# Reading a minibinder's interface with a response regulator, mutation by mutation

The target is a response regulator receiver protein from Verrucomicrobiota, possibly a single domain of a larger protein.

Target sequence: MTETKTNCSHPVKNSGALIYVVDDEPMLLELATVILEPQGHNIKSFRDPEVALQTYAKANPKPAVLITDYAMHTMNGMELIEQFRRIDPNQKILLVSGTVGEDIFQNAPAKPDHFLAKPYQASELIDVVASLLKQQPR

Starting minibinder, 76 residues: GVSFKVYYEENNRIREIPDSKFTVEEDGDRYIVTIDFKPKSDNYSFYVLKKWTDDDGDERMRAYELNKDNKLEIER

The starting design lays its β-strands across a target helix. Binder Leu49, Met61, Ala63 and Tyr47 cover the stretch from target Leu29 to Pro38, and binder Ile14 rests against target Ile35 and Ala122. Target Glu30 forms salt bridges with binder Lys5 and Lys51 and a hydrogen bond with binder Tyr7. Farther along, the binder meets the target's N-terminal loop.

All structures and binding effects here are predicted by computation, not measured in a laboratory. Each mutant is made from, and compared with, the best design so far, called the reference. Mutations always refer to the binder.

## Lys5Ala + Glu16Arg + Leu49Lys

What do these mutations do to binding? They are predicted to impair it severely, so the starting design stays the reference.

The mutant has no reliable placement on the target. In the reference, Lys5 pairs with target Glu30, Leu49 lies against target Glu30, Thr33 and Val34, and Glu16 has no lasting contact. Removing a salt bridge and pushing a charge into a hydrophobic contact could both be costly, but their effects cannot be separated here.

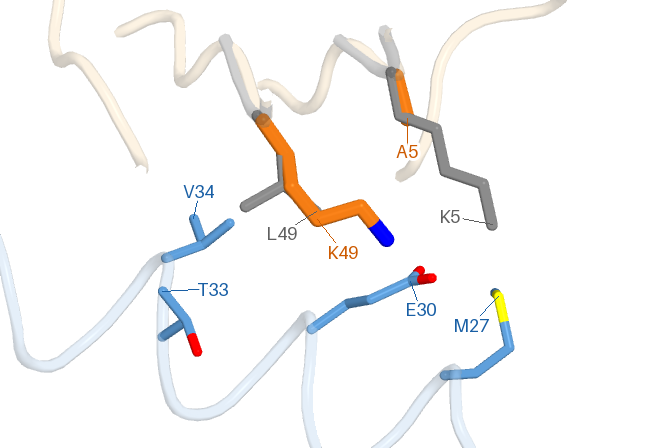
Leu49Lys and Lys5Ala, overlaid on the earlier pose near target Met27, Glu30, Thr33 and Val34, with old side chains gray, new ones orange and target residues blue. In every panel, a dashed line is a polar contact in that particular model; the description keeps to bonds found in a majority of the models.

## Tyr47Arg

If Tyr47Arg were the only difference from the reference, would binding remain the same? No, it is predicted to increase, and this mutant becomes the reference.

On strand 5, tyrosine rests on target Val34 and Pro38. Arginine keeps the Pro38 contact and donates a hydrogen bond to the backbone of Val34. A flexible chain with a positive tip plausibly suits this end of an acidic helix. The gain comes even though binder Arg60 now approaches the like charge of target Lys44.

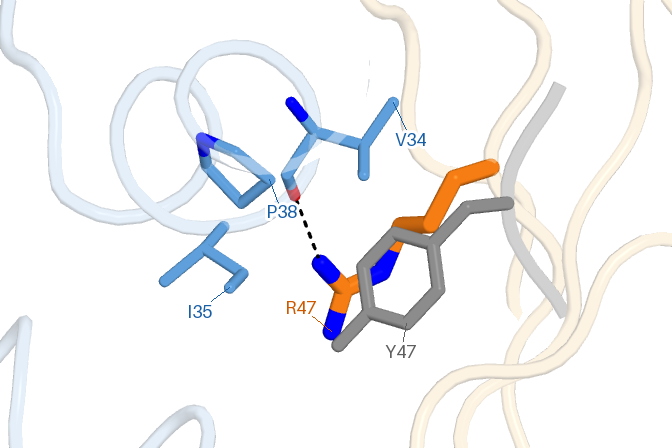
Tyr47Arg beside target Val34, Ile35 and Pro38.

## Arg47Lys

Will Arg47Lys let the binder engage the target more strongly? No, about as strongly in the prediction, so arginine stays.

Lysine touches target Val34 but gives up the backbone hydrogen bond and the Pro38 contact. Since little changes, that hydrogen bond seems dispensable. What the two residues share, length and positive charge, may matter more.

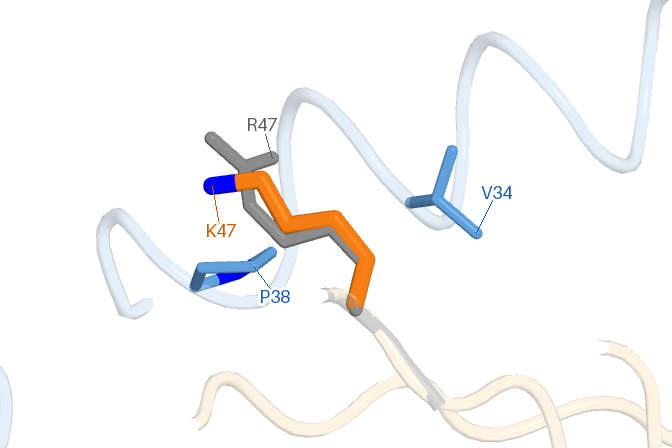
Arg47Lys beside target Val34 and Pro38.

## Ile14Met + Met61Val + Ala63Asn

What's the verdict on this combination? Strongly unfavourable, with much weaker predicted binding, and none of it is kept.

No dependable pose emerges. In the reference, Ile14 fits against target Leu31, Val34 and Ile35, while Met61 reaches Leu29 and Glu30. Ala63 sits on target Thr33 and Val34, with a backbone hydrogen bond to Glu37. The mutations alter shape, reach and polarity all at once, so no single one can be blamed.

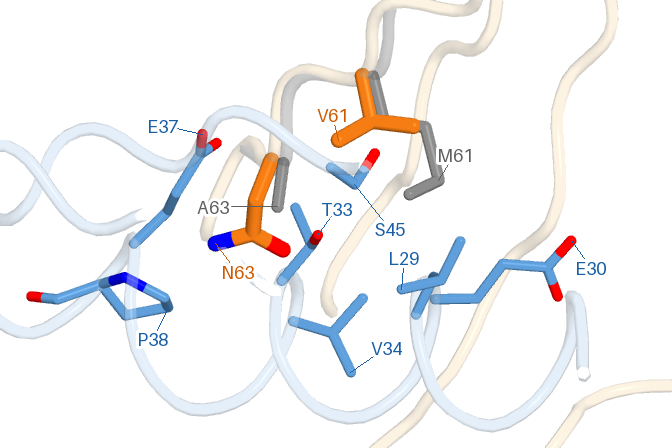
Met61Val and Ala63Asn, overlaid on the earlier pose near target Leu29, Glu30, Thr33, Val34 and Glu37.

## Arg62Ile

How is Arg62Ile expected to bind relative to the reference? Likely less well, so arginine is retained.

Arg62, on strand 6, forms a salt bridge with target Glu37, whereas isoleucine only grazes that residue. A short hydrocarbon side chain has nothing to offer a carboxylate, and the lost charge pair probably accounts for the decline.

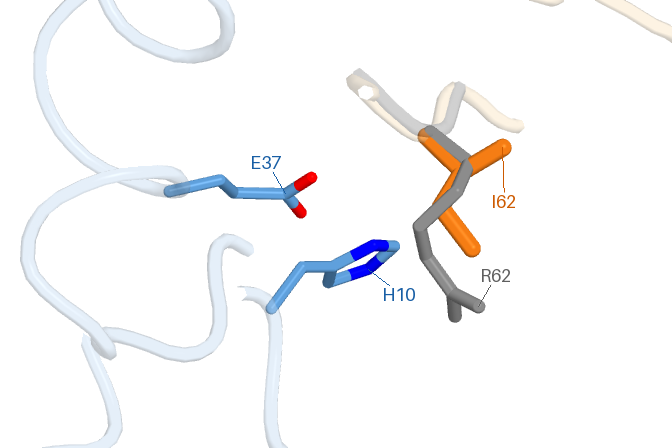
Arg62Ile beside target His10 and Glu37.

## Val2Thr + Tyr7Phe + Arg30Tyr

Are these mutations harmful or helpful to the complex? Helpful, by the prediction, and all three enter the reference.

Binder positions 2 and 30 have no stable target contact before or after. At position 7, on strand 1, phenylalanine keeps the ring against target Val34 but lacks the hydroxyl that bonded to Glu30. That bond can apparently be spared in this combination. A less polar ring may suit the site, though the other two mutations could contribute through the binder's own fold.

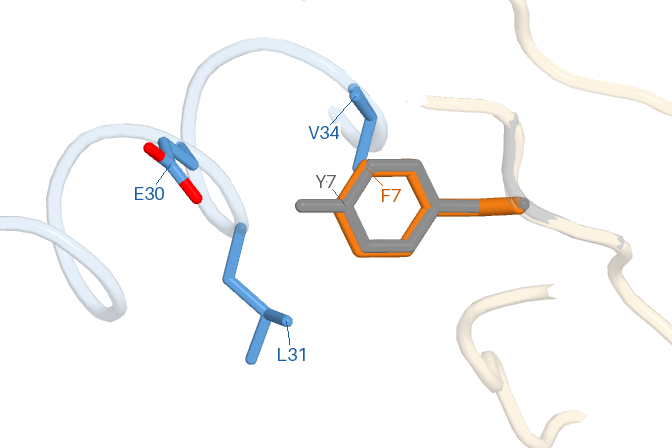
Tyr7Phe beside target Glu30, Leu31 and Val34.

## Glu9Leu

What does Glu9Leu do to binding? It is predicted to enhance it, and the mutant becomes the reference.

Both side chains merely brush target Ala122. The visible change is in a nearby binder loop, where Asn12 gains a backbone-to-backbone hydrogen bond with target Ala122 and settles against Ser123. Removing a charge from strand 1 may let this loop sit closer, which would make the benefit indirect.

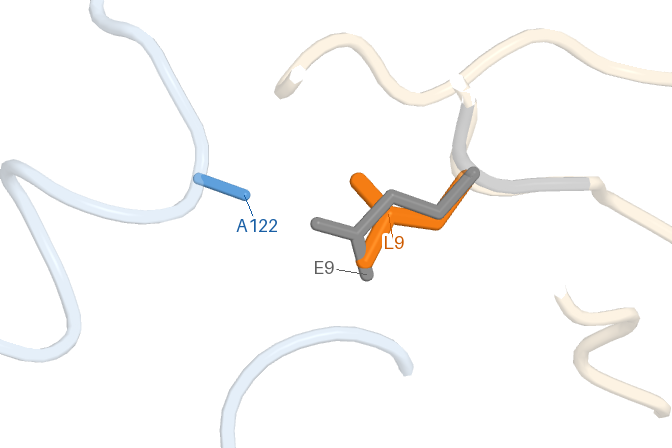
Glu9Leu beside target Ala122.

## Ser20Lys

With Ser20Lys as the only change, would binding remain the same? Yes, it is expected to stay about the same, and the reference is unchanged.

Neither residue at this loop position makes sustained contact with the target. The added charge appears to have no partner within reach.

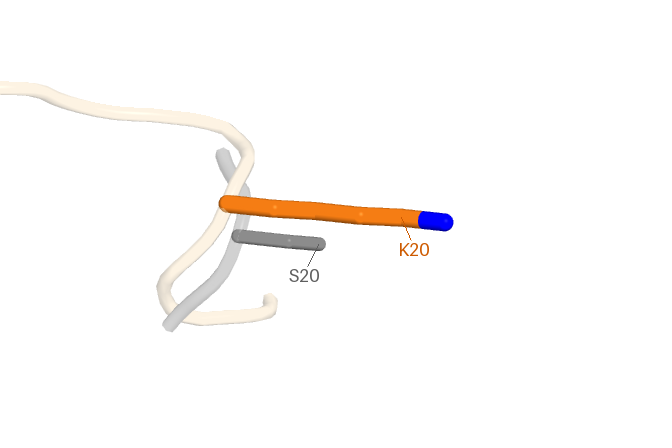
Ser20Lys, with no target residue near enough to be drawn.

## Met61Ala

Will Met61Ala let the binder hold the target more strongly? No, far less strongly in the model, so methionine stays.

Methionine stretches from strand 6 to target Leu29 and Glu30. Alanine loses both contacts and only skims Glu37. The position seems to need a long, flexible hydrophobic side chain. The earlier valine mutant is consistent with this, although it carried other mutations.

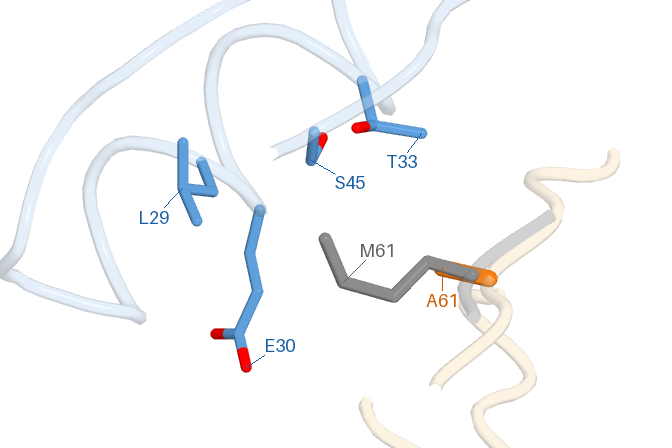
Met61Ala near target Leu29, Glu30, Thr33 and Ser45.

## Tyr64Phe

What's the verdict on Tyr64Phe? Neutral: predicted binding is essentially unchanged, and tyrosine remains.

Tyr64 leans on Ser9 in the target's N-terminal loop, while phenylalanine has no persistent contact. Both the hydroxyl and this peripheral contact appear to contribute little.

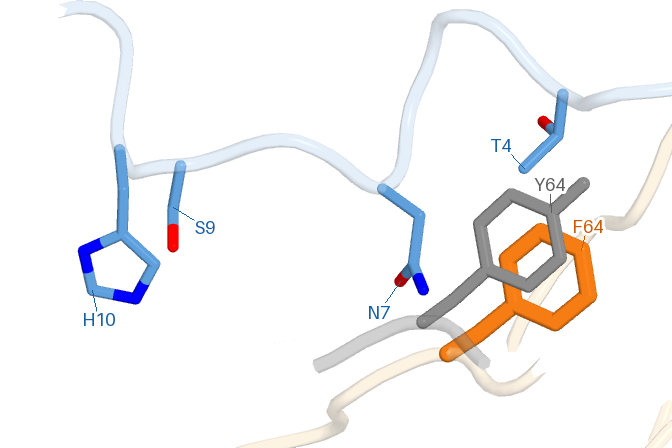
Tyr64Phe near target Thr4, Asn7, Ser9 and His10.

## Glu16Leu + Asp19Glu + Phe22Tyr

What binding outcome is expected from this trio? Likely much poorer than the reference, so it is set aside.

The mutant cannot be placed on the target with confidence. Yet in the reference, Glu16 only brushes target Met27, and Asp19 and Phe22 have no regular target contact. The contacts do not explain this result. A disturbance of the binder's own structure is one possibility.

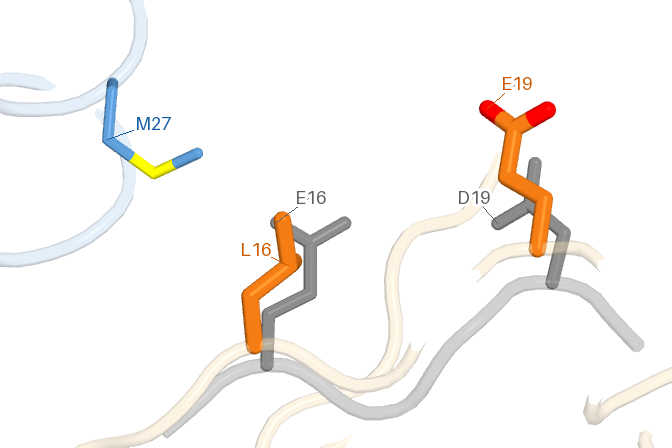
Glu16Leu and Asp19Glu, with target Met27.

## Ala63Phe

Is Ala63Phe harmful or helpful to the complex? It is predicted to be very harmful, and alanine is kept.

With phenylalanine, no convincing pose is found. Alanine's methyl group fits against target Thr33 and Val34, leaving strand 6 close enough for its backbone to hydrogen-bond with Glu37. A bulky ring probably forces the surfaces apart. Asparagine, tried earlier alongside other mutations, is also larger than alanine and fits the same reading.

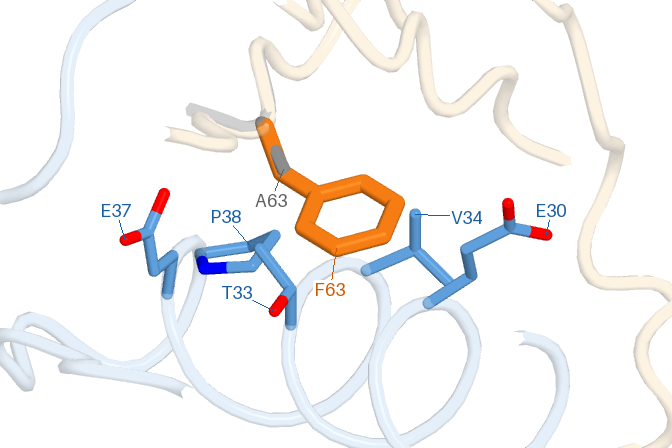
Ala63Phe, overlaid on the earlier pose near target Glu30, Thr33, Val34, Glu37 and Pro38.

## Arg47Tyr

What does restoring the original tyrosine do to binding? It is predicted to impair it greatly, so arginine stays.

Tyrosine still covers target Val34 and Pro38, and binder Met61 even gains a contact with Thr33, but the hydrogen bond to the Val34 backbone disappears. Lysine also lacked that bond and was tolerated in an earlier reference. The likelier cause is therefore the exchange of a flexible, positive side chain for a rigid, neutral ring.

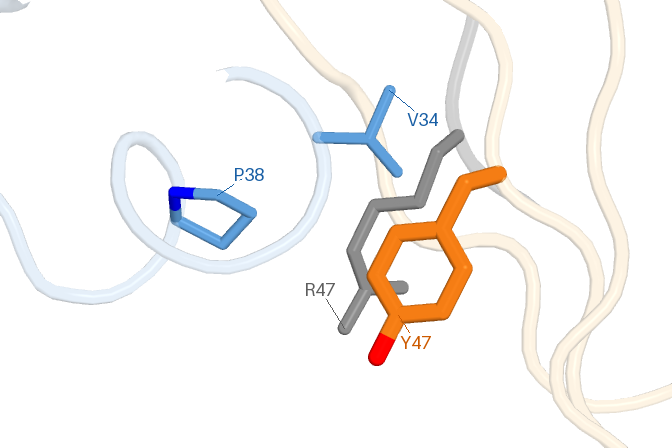
Arg47Tyr beside target Val34 and Pro38.

## Glu16Val + Arg47Leu + Lys51Tyr

If only these positions differed from the reference, would binding remain the same? No, it is predicted to fall sharply, and the mutant is dropped.

Leu47 makes only glancing contact with target Val34 and Pro38, without arginine's hydrogen bond. Tyr51 touches and hydrogen-bonds to target Glu30, replacing a salt bridge, and Val16 loses the faint contact with Met27. The binder shifts, and its Asn12 no longer rests on target Gln121. Losing positive charges at the interface is a plausible cause, but the individual shares are unknown.

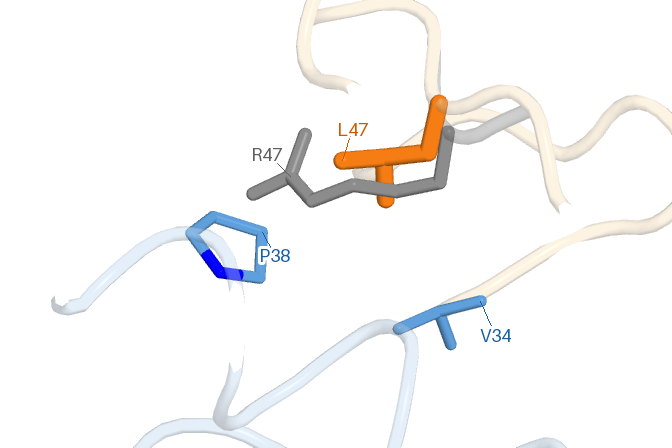
Arg47Leu beside target Val34 and Pro38.

## Lys51Asn + Leu72Gln + Glu73Lys

Will these mutations let the binder engage the target more strongly? No, much less strongly according to the prediction, so the reference stands.

The binder moves, and none of the new residues holds a target contact. Position 51 loses its salt bridge to target Glu30. On strand 7, position 72 leaves target Asn7 and Cys8, and position 73 loses its light touch on Thr6 and Asn7. Both mutants that replace Lys51 fare poorly, which suggests its charge matters, but neither tests it alone.

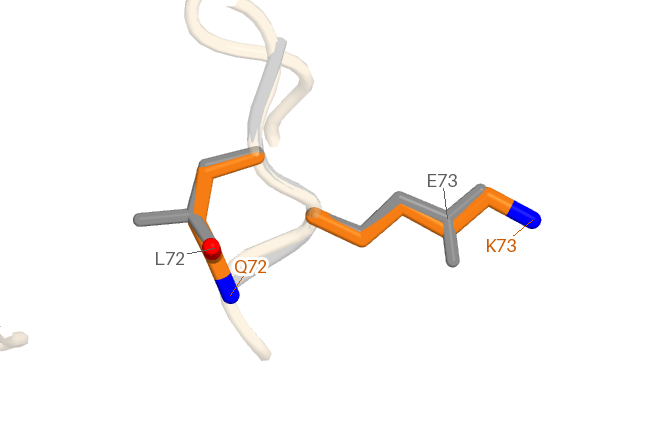
Glu73Lys and Leu72Gln, with no target residue near enough to be drawn.

## Asn12Gly

What's the verdict on Asn12Gly? Unfavourable, with weaker predicted binding, so asparagine is retained.

Asn12 nestles against target Gln121 and Ser123 and hydrogen-bonds to both, including the Ser123 backbone. Glycine keeps only the backbone-to-backbone bond with Ala122. The amide side chain thus seems to anchor this loop, and glycine's flexibility may add to the cost.

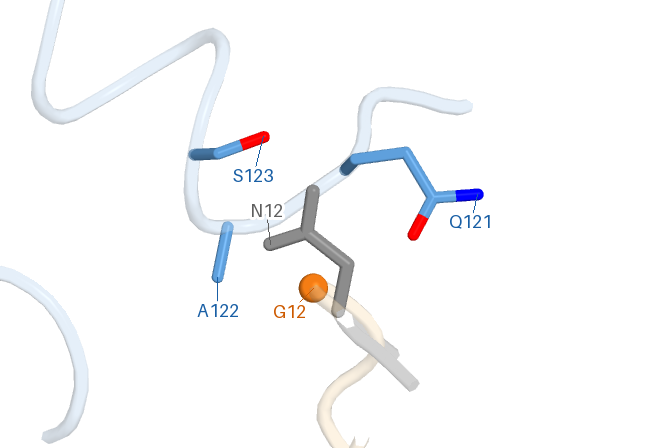
Asn12Gly beside target Gln121, Ala122 and Ser123.

## Ile14Tyr

How should Ile14Tyr compare with the reference? Its predicted binding is far weaker, and isoleucine stays.

On strand 2, isoleucine fits the hydrophobic patch of target Leu31, Val34 and Ile35. Tyrosine trades Leu31 for Ala122, and binder Arg13 gains contact with target Gln121. Meanwhile, binder Arg47 loses its hydrogen bond to the Val34 backbone, and binder Glu65 leaves Pro38. The larger ring appears to unsettle neighbouring contacts. Together with the earlier, inconclusive methionine mutant, this suggests a preference for a compact, branched side chain.

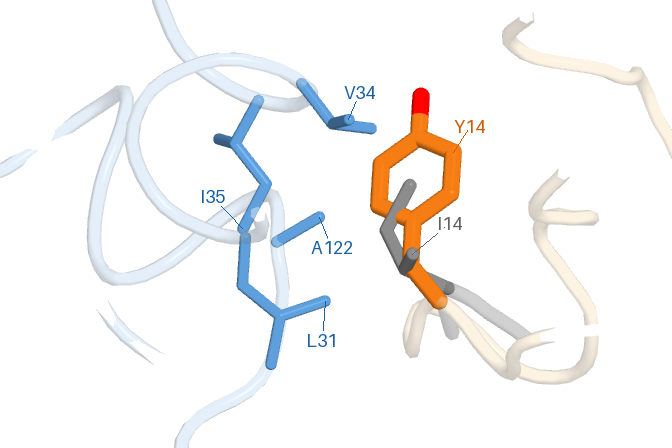
Ile14Tyr beside target Leu31, Val34, Ile35 and Ala122.

## Glu75Ile

Is Glu75Ile harmful or helpful to the complex? Neither: it is predicted to be roughly neutral and is not adopted.

Glu75, on strand 7, has no lasting target contact. Isoleucine lies against target His10 and forms a backbone-to-backbone hydrogen bond with Ser9, while binder Tyr30 and Glu73 both reach target Cys8. These additions bring no clear benefit, perhaps because ordering a flexible loop costs about as much as the contacts return.

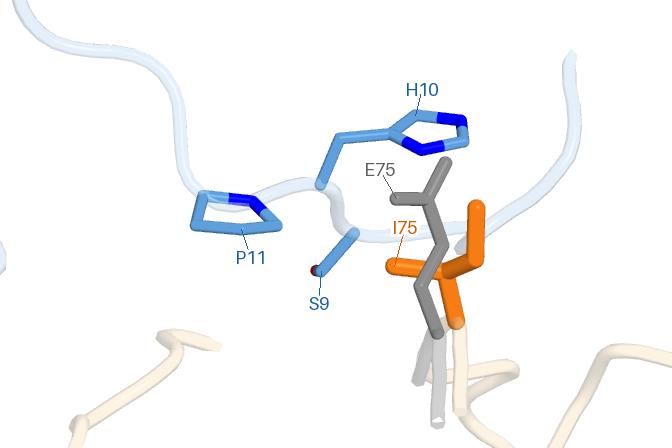
Glu75Ile beside target Ser9, His10 and Pro11.

## The final design and what this target wants

The best design overall carries Val2Thr + Tyr7Phe + Glu9Leu + Arg30Tyr + Tyr47Arg. It is predicted to bind far better than the starting design, with a confidently modelled interface.

Final sequence: GTSFKVFYLENNRIREIPDSKFTVEEDGDYYIVTIDFKPKSDNYSFRVLKKWTDDDGDERMRAYELNKDNKLEIER

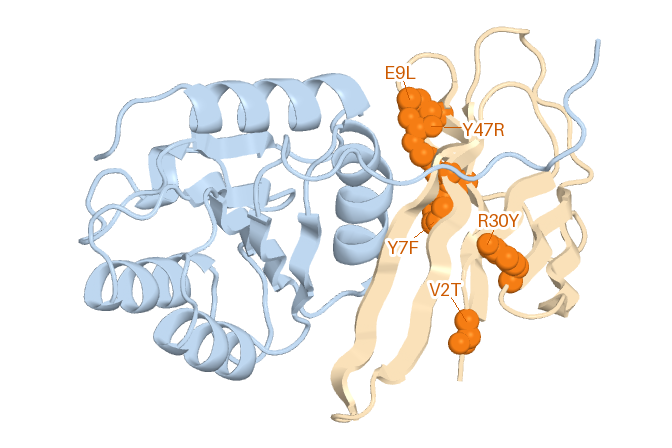
The final complex, with the target pale blue, the binder pale orange and side chains that differ from the start shown as orange spheres.

The predictions favor a closely fitted hydrophobic centre on the target helix around Val34. On the binder, that means compact Ile14, long Met61 and small Ala63, each supported by a single mutation. Phe7 and Leu49 complete the patch, though they were tested only in combinations.

Around this centre, the predictions favor positive side chains: arginine or lysine at binder position 47, Arg62 facing target Glu37, and probably Lys5 and Lys51 facing target Glu30. Near target Gln121 to Ser123, they favor the hydrogen-bonding amide of binder Asn12, with leucine preferred over glutamate at position 9.

They argue against bulky rings at binder positions 14, 47 and 63, against shortening Met61, and against removing the charges that meet the helix's glutamates. Extra contacts with the target's N-terminal loop bring no clear predicted gain, so the fit along the helix and the anchor at Asn12 deserve attention first.